User: The target is the 3-phenylpropionate/cinnamic acid dioxygenase ferredoxin subunit from Planctomycetota.

Target sequence: MEGYELVAKESEFEQDGRKEVIVDDVPVLLIKQDGKYYAIEDVCSHDGQPLTDGPIENCQITCPRHGAKFDLATGAALCMPATEGIPTYDIKIEAGEIWLCEN

Starting nanobody, numbered sequentially: QVQLQESGGGLVQPGGSLRLSCAASGSDLDILAQGWYRQVPGKERELVATINIYDEESFADSARGRFTISRGNAKNTVYLQMNNLKPEDTAVYYCWSTTKSNPRSGTWGQGTQVTVSS

The predicted pose of the binder on its target:
Amino acid sequence: MEGYELVAKESEFEQDGRKEVIVDDVPVLLIKQDGKYYAIEDVCSHDGQPLTDGPIENCQITCPRHGAKFDLATGAALCMPATEGIPTYDIKIEAGEIWLCEN
Amino acid sequence: QVQLQESGGGLVQPGGSLRLSCAASGSDLDILAQGWYRQVPGKERELVATINIYDEESFADSARGRFTISRGNAKNTVYLQMNNLKPEDTAVYYCWSTTKSNPRSGTWGQGTQVTVSS
Repeated sequence: MEGYELVAKESEFEQDGRKEVIVDDVPVLLIKQDGKYYAIEDVCSHDGQPLTDGPIENCQITCPRHGAKFDLATGAALCMPATEGIPTYDIKIEAGEIWLCEN
Repeated sequence: QVQLQESGGGLVQPGGSLRLSCAASGSDLDILAQGWYRQVPGKERELVATINIYDEESFADSARGRFTISRGNAKNTVYLQMNNLKPEDTAVYYCWSTTKSNPRSGTWGQGTQVTVSS
């Protein structure tokens, strides 16, 4: 898989959830929500700390410290205090394996 | 350019404690957040704890309640106090830091080994 890095198996996500992974030395959060996978850089663009355990609702993750929200599909910042989005990753699933590539 | 140096790792018995230190150095330091990830053998690096320049903390579930994180007075050093250590805490602990100029991409230290074994 050119440009893609194997990060997980689908069997790890029998229910919705999240997994911390590393892609090319960058912390990334792999998320399954409502049966769909998303991958975002695991960082709040406002305070530089990980989003890791932030609440996920309506395809959005909320920074637990100041309430910045980011869209899981696009990485877009959806409310203050964040003004910049975060990077997302392309996802391919083949033979039960989940692969990520920097978008 | 930020450089990170960990210290304080070692061998400890189950139930014991260790205190890790991470010192940041370099020209024009503009640290925004600093803390630790760890890599358990056979697994990916995972969050342990971070703290930002506003003293706001972030903890993984596995660390919450047992570990505390603090910043030194110089504000370029952070400490991880690890209490009630378990064999599952055995890992290489890496310091990690983000800067105001690059808040989305962090810098890694070289790691310090923590081994919890009787």

Advisor: All structures and effects on binding here come from a prediction model and are presumably reasonable guesses, not measurements.

User: What does S58G do in the nanobody's CDR2?

Advisor: The model cannot place the starting design with confidence, so S58 has no known partner. The mutation is predicted to impair binding. The placement remains uncertain, leaving no contacts to explain why, and the start stays the working design.

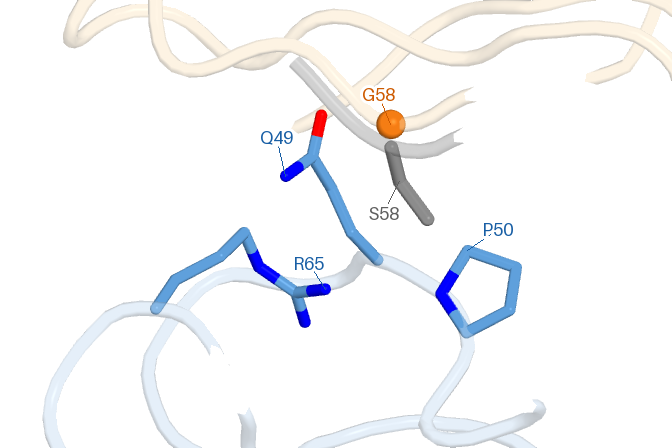
S58G near target Q49, P50 and R65, with the old side chain gray, the new one orange and target residues blue. The close-ups each come from a single predicted structure, whose polar contacts are dashed; a bond that most other predictions lack is treated as absent in the text.

User: What about E56D+R104H, in CDR2 and CDR3?

Advisor: Neither original residue has a reliable contact. Computed binding goes down, and the docking is still too uncertain to suggest a reason. Both mutations are dropped.

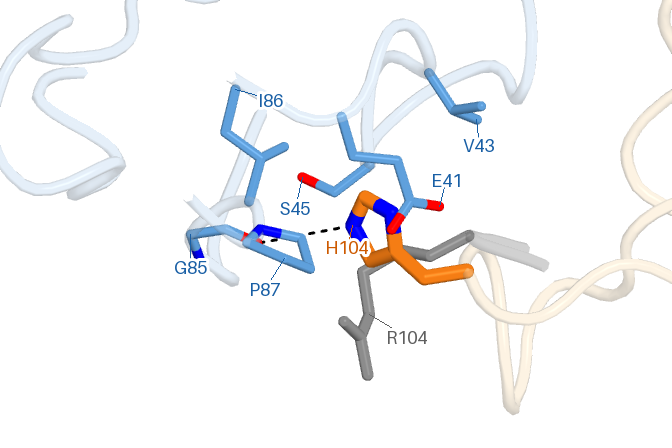
R104H with target E41, V43, S45 and P87.

User: And E56D+S58L, both in CDR2?

Advisor: Again, neither starts with a known partner. This variant is far superior by the score and becomes the working design. The nanobody now has a defined position, with L58 against target P50. D56 rests on target R65 and hydrogen-bonds to H66 and, through its own backbone, to Q49, although it lies near the like-charged D47. A nonpolar contact beside a polar network may anchor CDR2, but neither mutation can take the credit alone.

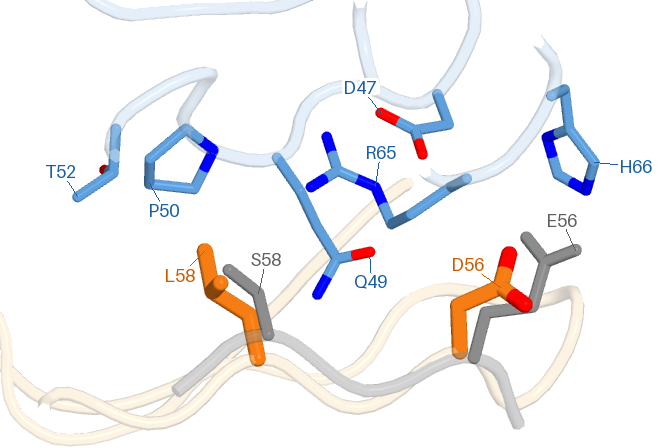
E56D+S58L with target D47, Q49, P50, R65 and H66.

User: What does R104H do by itself on this background?

Advisor: R104 lies against target V43, S45, I86 and P87. Computed binding is essentially unchanged, so arginine stays. Histidine keeps I86 and P87 and hydrogen-bonds to the backbone of G85. Elsewhere, nanobody R45 forms a salt bridge with target D25, and the S105 backbone bonds to target E41. Gains and losses may cancel.

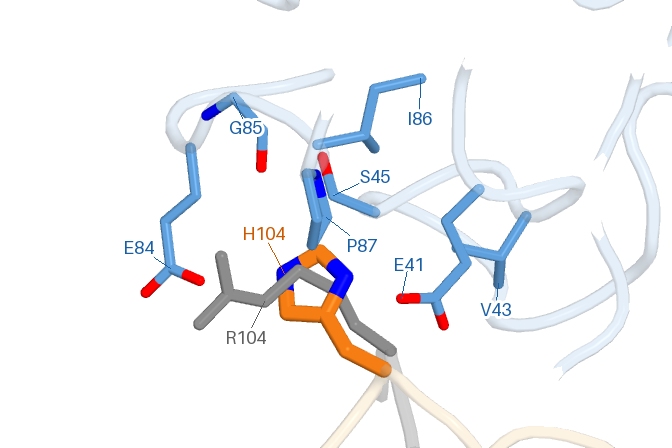
R104H with target V43, S45, G85, I86 and P87.

User: How about S105H, next door in CDR3?

Advisor: S105 only grazes target E41. The variant is predicted to bind more tightly, and H105 joins the working design. It meets target V26 and hydrogen-bonds to E41 and E102, with a backbone bond to E41 as well. Nanobody R104 also gains a salt bridge with target E84. Histidine probably suits this spot because its ring can cover a valine while donating hydrogen bonds to carboxylates.

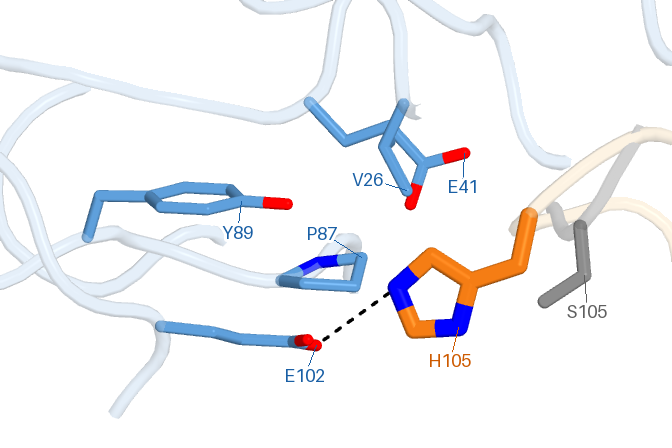
S105H with target V26, E41 and E102.

User: What happens with T98S, also in CDR3?

Advisor: T98 sits against target G48 and hydrogen-bonds to its backbone. By the model, the variant is less likely to bind, and it is set aside. Serine keeps both interactions, while small gains and losses appear elsewhere, so the contacts give no clear explanation. Threonine's methyl group may fill space or steady the hydroxyl.

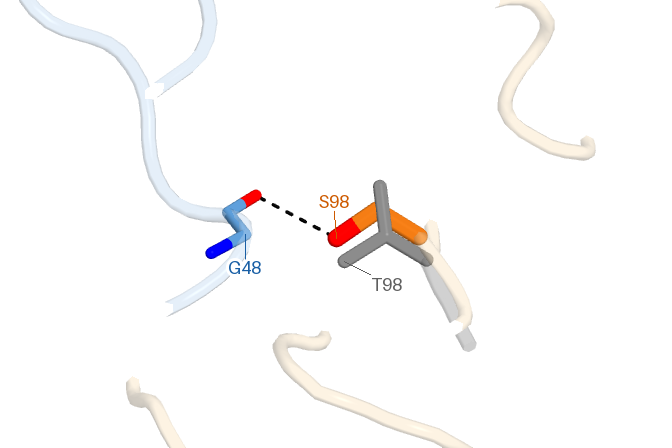
T98S beside target G48.

User: And T50S+R104Q?

Advisor: T50, in CDR2, hydrogen-bonds to target Q49 and presses against Q49 and P50. R104 touches target V43 and P87, pairs with E84 and bonds to the G85 backbone. Computed binding goes down sharply, so neither mutation is kept. S50 retains the hydrogen bonds but loses the packing, while Q104 gives up V43 and the salt bridge. The missing methyl at 50 could matter, but this variant cannot separate the two effects.

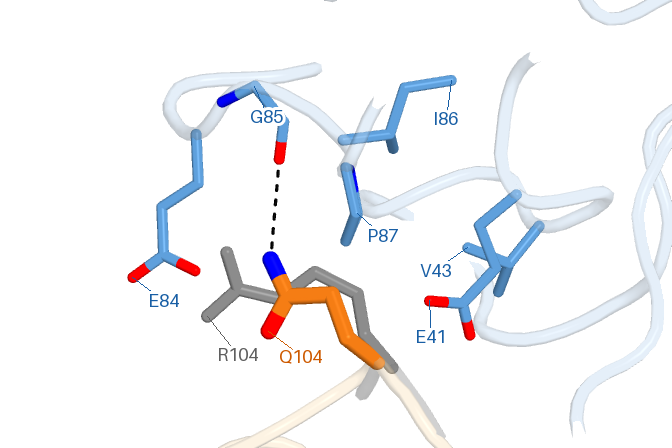
R104Q with target V43, E84, G85 and P87.

User: What do two aromatics, L32W+G106Y, do?

Advisor: L32, in CDR1, rests on target D47 and G48, and G106, in CDR3, just brushes E41. The pair is far inferior by the score and is discarded. W32 spreads across target S45 to G48, and Y106 reaches V26, P27 and E41, hydrogen-bonding to the last. However, nanobody A33 loses target G48, N52 its bond to D47, and Y54 its contact with H46. One or both rings may push the nanobody out of its close fit.

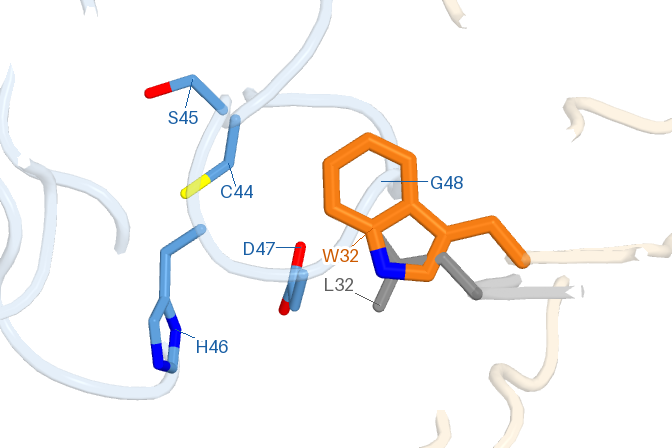
L32W with target S45, H46, D47 and G48.

User: What about A33V in CDR1?

Advisor: A33 is tucked against target G48 and Q49. Valine is predicted to impair binding severely, and the model no longer finds a reliable placement. The nanobody probably comes too close to this loop to accommodate two more carbons. Alanine stays.

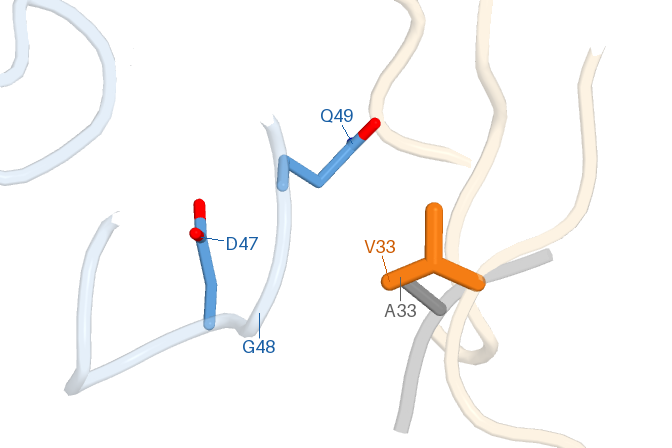
A33V with target D47, G48 and Q49.

User: How does Y54L fare in CDR2?

Advisor: Y54 lies against target H46, D47 and H66. The variant is predicted to bind much more weakly and is not carried forward. Leucine makes only glancing contact with H66. Nanobody A33 also loses target G48, and R104 its bonds to E84 and G85. A broad, flat ring seems to cover the two histidines in a way that a branched aliphatic side chain cannot.

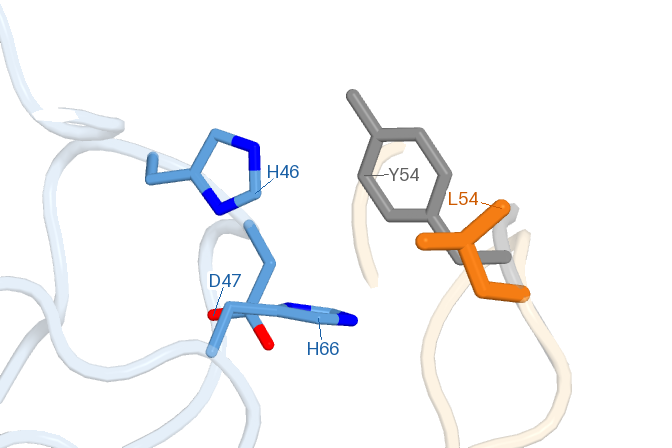
Y54L with target H46, D47 and H66.

User: And L32R?

Advisor: L32 touches target D47 and G48. Computed binding goes down, so leucine remains. Arginine hydrogen-bonds to the backbone of target S45 and H46 and still touches D47, but forms no salt bridge with it and leaves G48. In CDR3, R104 trades target E84 and G85 for E102, which H105 loses. The new bonds apparently do not repay the lost packing and the rearrangement.

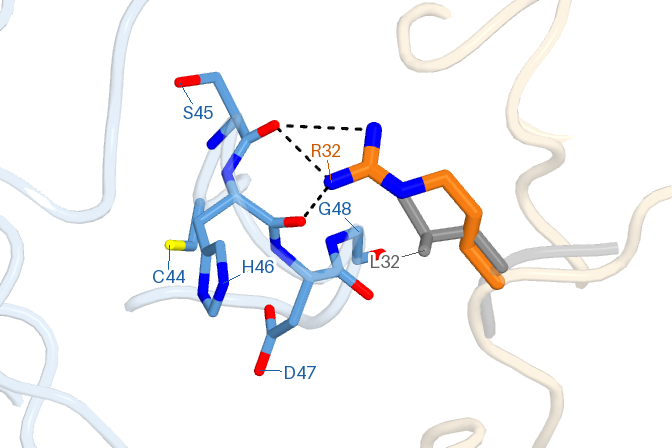
L32R with target S45, H46, D47 and G48.

User: What does H105Y do?

Advisor: H105 covers target V26 and hydrogen-bonds to E41 and E102. Tyrosine is inferior by the score, and histidine is retained. Y105 keeps V26 and E102 but loses both bonds to E41. Elsewhere, nanobody Y54 gains a bond to target H46 and R104 loses E84. The longer side chain probably cannot engage both glutamates at once.

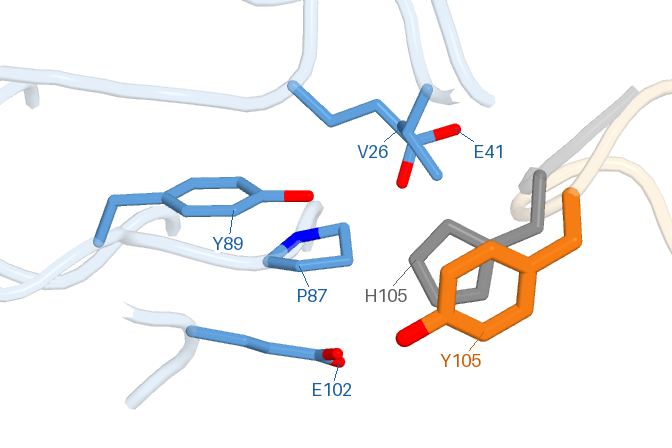
H105Y with target V26, E41 and E102.

User: What about R104S?

Advisor: R104 contacts target V43 and P87, with a salt bridge to E84 and a hydrogen bond to the G85 backbone. The mutation is predicted to improve binding, and S104 enters the working design. Serine keeps only P87, so the contacts do not explain the gain. Immobilizing and desolvating a long, charged side chain may cost more than its bonds return. This also casts suspicion on T50S in the earlier pair, though glutamine at 104 is untested alone.

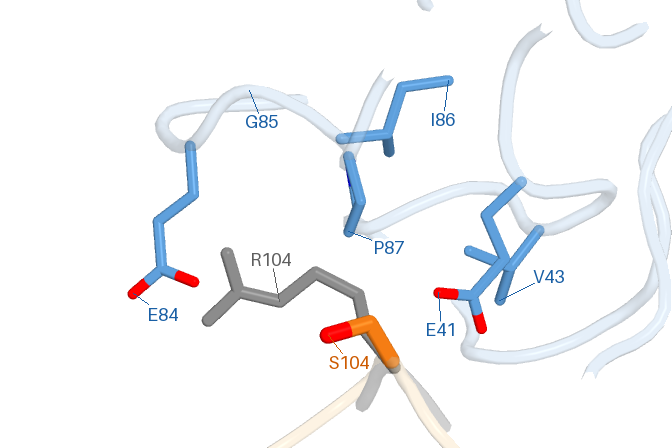
R104S with target V43, E84, G85 and P87.

User: And T98L?

Advisor: T98 still rests on target G48 and bonds to its backbone. The model makes this variant far less likely to bind and cannot dock it confidently, so threonine stays. Leucine has no hydroxyl for that bond and is probably too large. Together with T98S, this suggests a space that closely matches threonine.

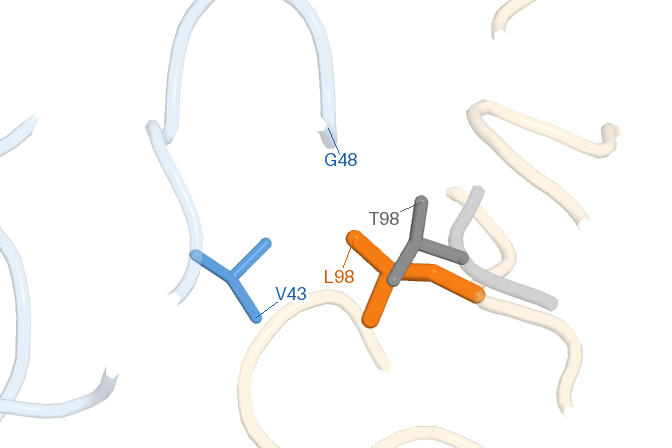
T98L with target V43 and G48.

User: What happens with D56T?

Advisor: D56 touches target R65 and hydrogen-bonds to H66 and Q49, near the negative D47. The variant is predicted to bind more weakly and is dropped. Threonine removes the like-charge pairing and keeps R65 and the backbone bond to Q49, but loses H66. Nanobody A33, N52 and Y54 also lose contacts with target Q49, D47 and H46, respectively. The bond to H66 may help align CDR2 enough to outweigh the repulsion.

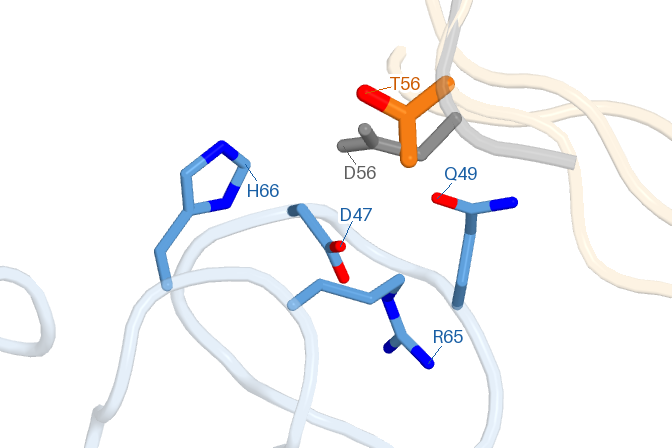
D56T with target D47, Q49, R65 and H66.

User: And L58F?

Advisor: L58 sits against target P50. Computed binding falls steeply, so leucine is kept. Phenylalanine leaves P50 and lies against target D53, a poor partner for a nonpolar ring. It probably does not fit where leucine does.

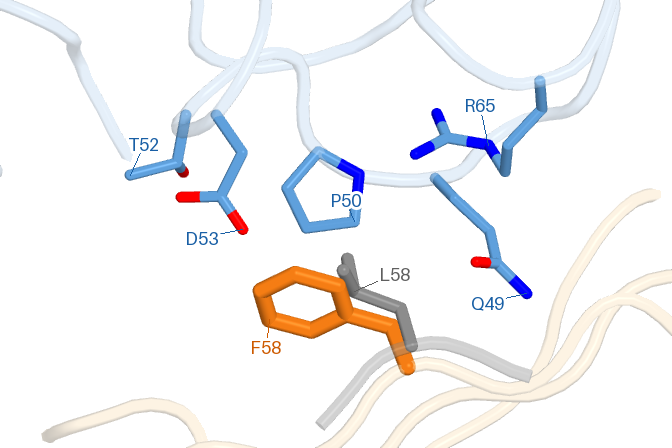
L58F with target P50, T52 and D53.

User: Which design is best overall?

Advisor: It is E56D+S58L+R104S+S105H, which has a confidently modelled interface and is predicted to bind far more tightly than the start.

Final sequence: QVQLQESGGGLVQPGGSLRLSCAASGSDLDILAQGWYRQVPGKERELVATINIYDDELFADSARGRFTISRGNAKNTVYLQMNNLKPEDTAVYYCWSTTKSNPSHGTWGQGTQVTVSS

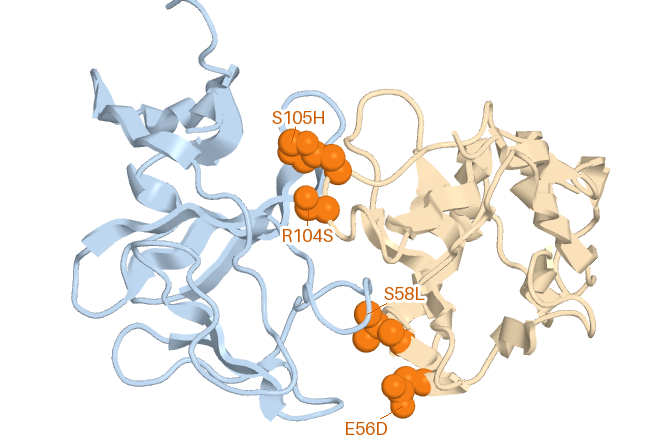
The whole final complex, with the target pale blue, the nanobody pale orange and side chains that differ from the start as orange spheres.

User: What does this target want from a binder?

Advisor: The predictions favor a close fit around the target's loop from H46 to P50. On the nanobody, that means nonpolar L32 and small A33 against G48, with T98 bonding to its backbone. T50 and N52 supply hydrogen bonds to Q49, and N52 also to D47. Position 54 favors an aromatic ring against target H46 and H66, and 56 an aspartate that bonds to H66. Target P50 takes nonpolar cover from L58, together with L47 and W96.

At a second patch, the predictions favor histidine at 105, reaching target V26, E41 and E102, and a small serine at 104 beside P87. Framework residues Y37 and W108 rest on target P27, and R45 on I22, though no variant tests them.

The modelled results argue against extra bulk at 33, 58 and 98, trimming T98 to serine, removing the ring at 54, arginine at 32, threonine at 56 and tyrosine at 105. T50S+R104Q and L32W+G106Y are disfavored as pairs. Added contacts and salt bridges are unreliable guides here, and preserving the fit around the central loop appears to matter more.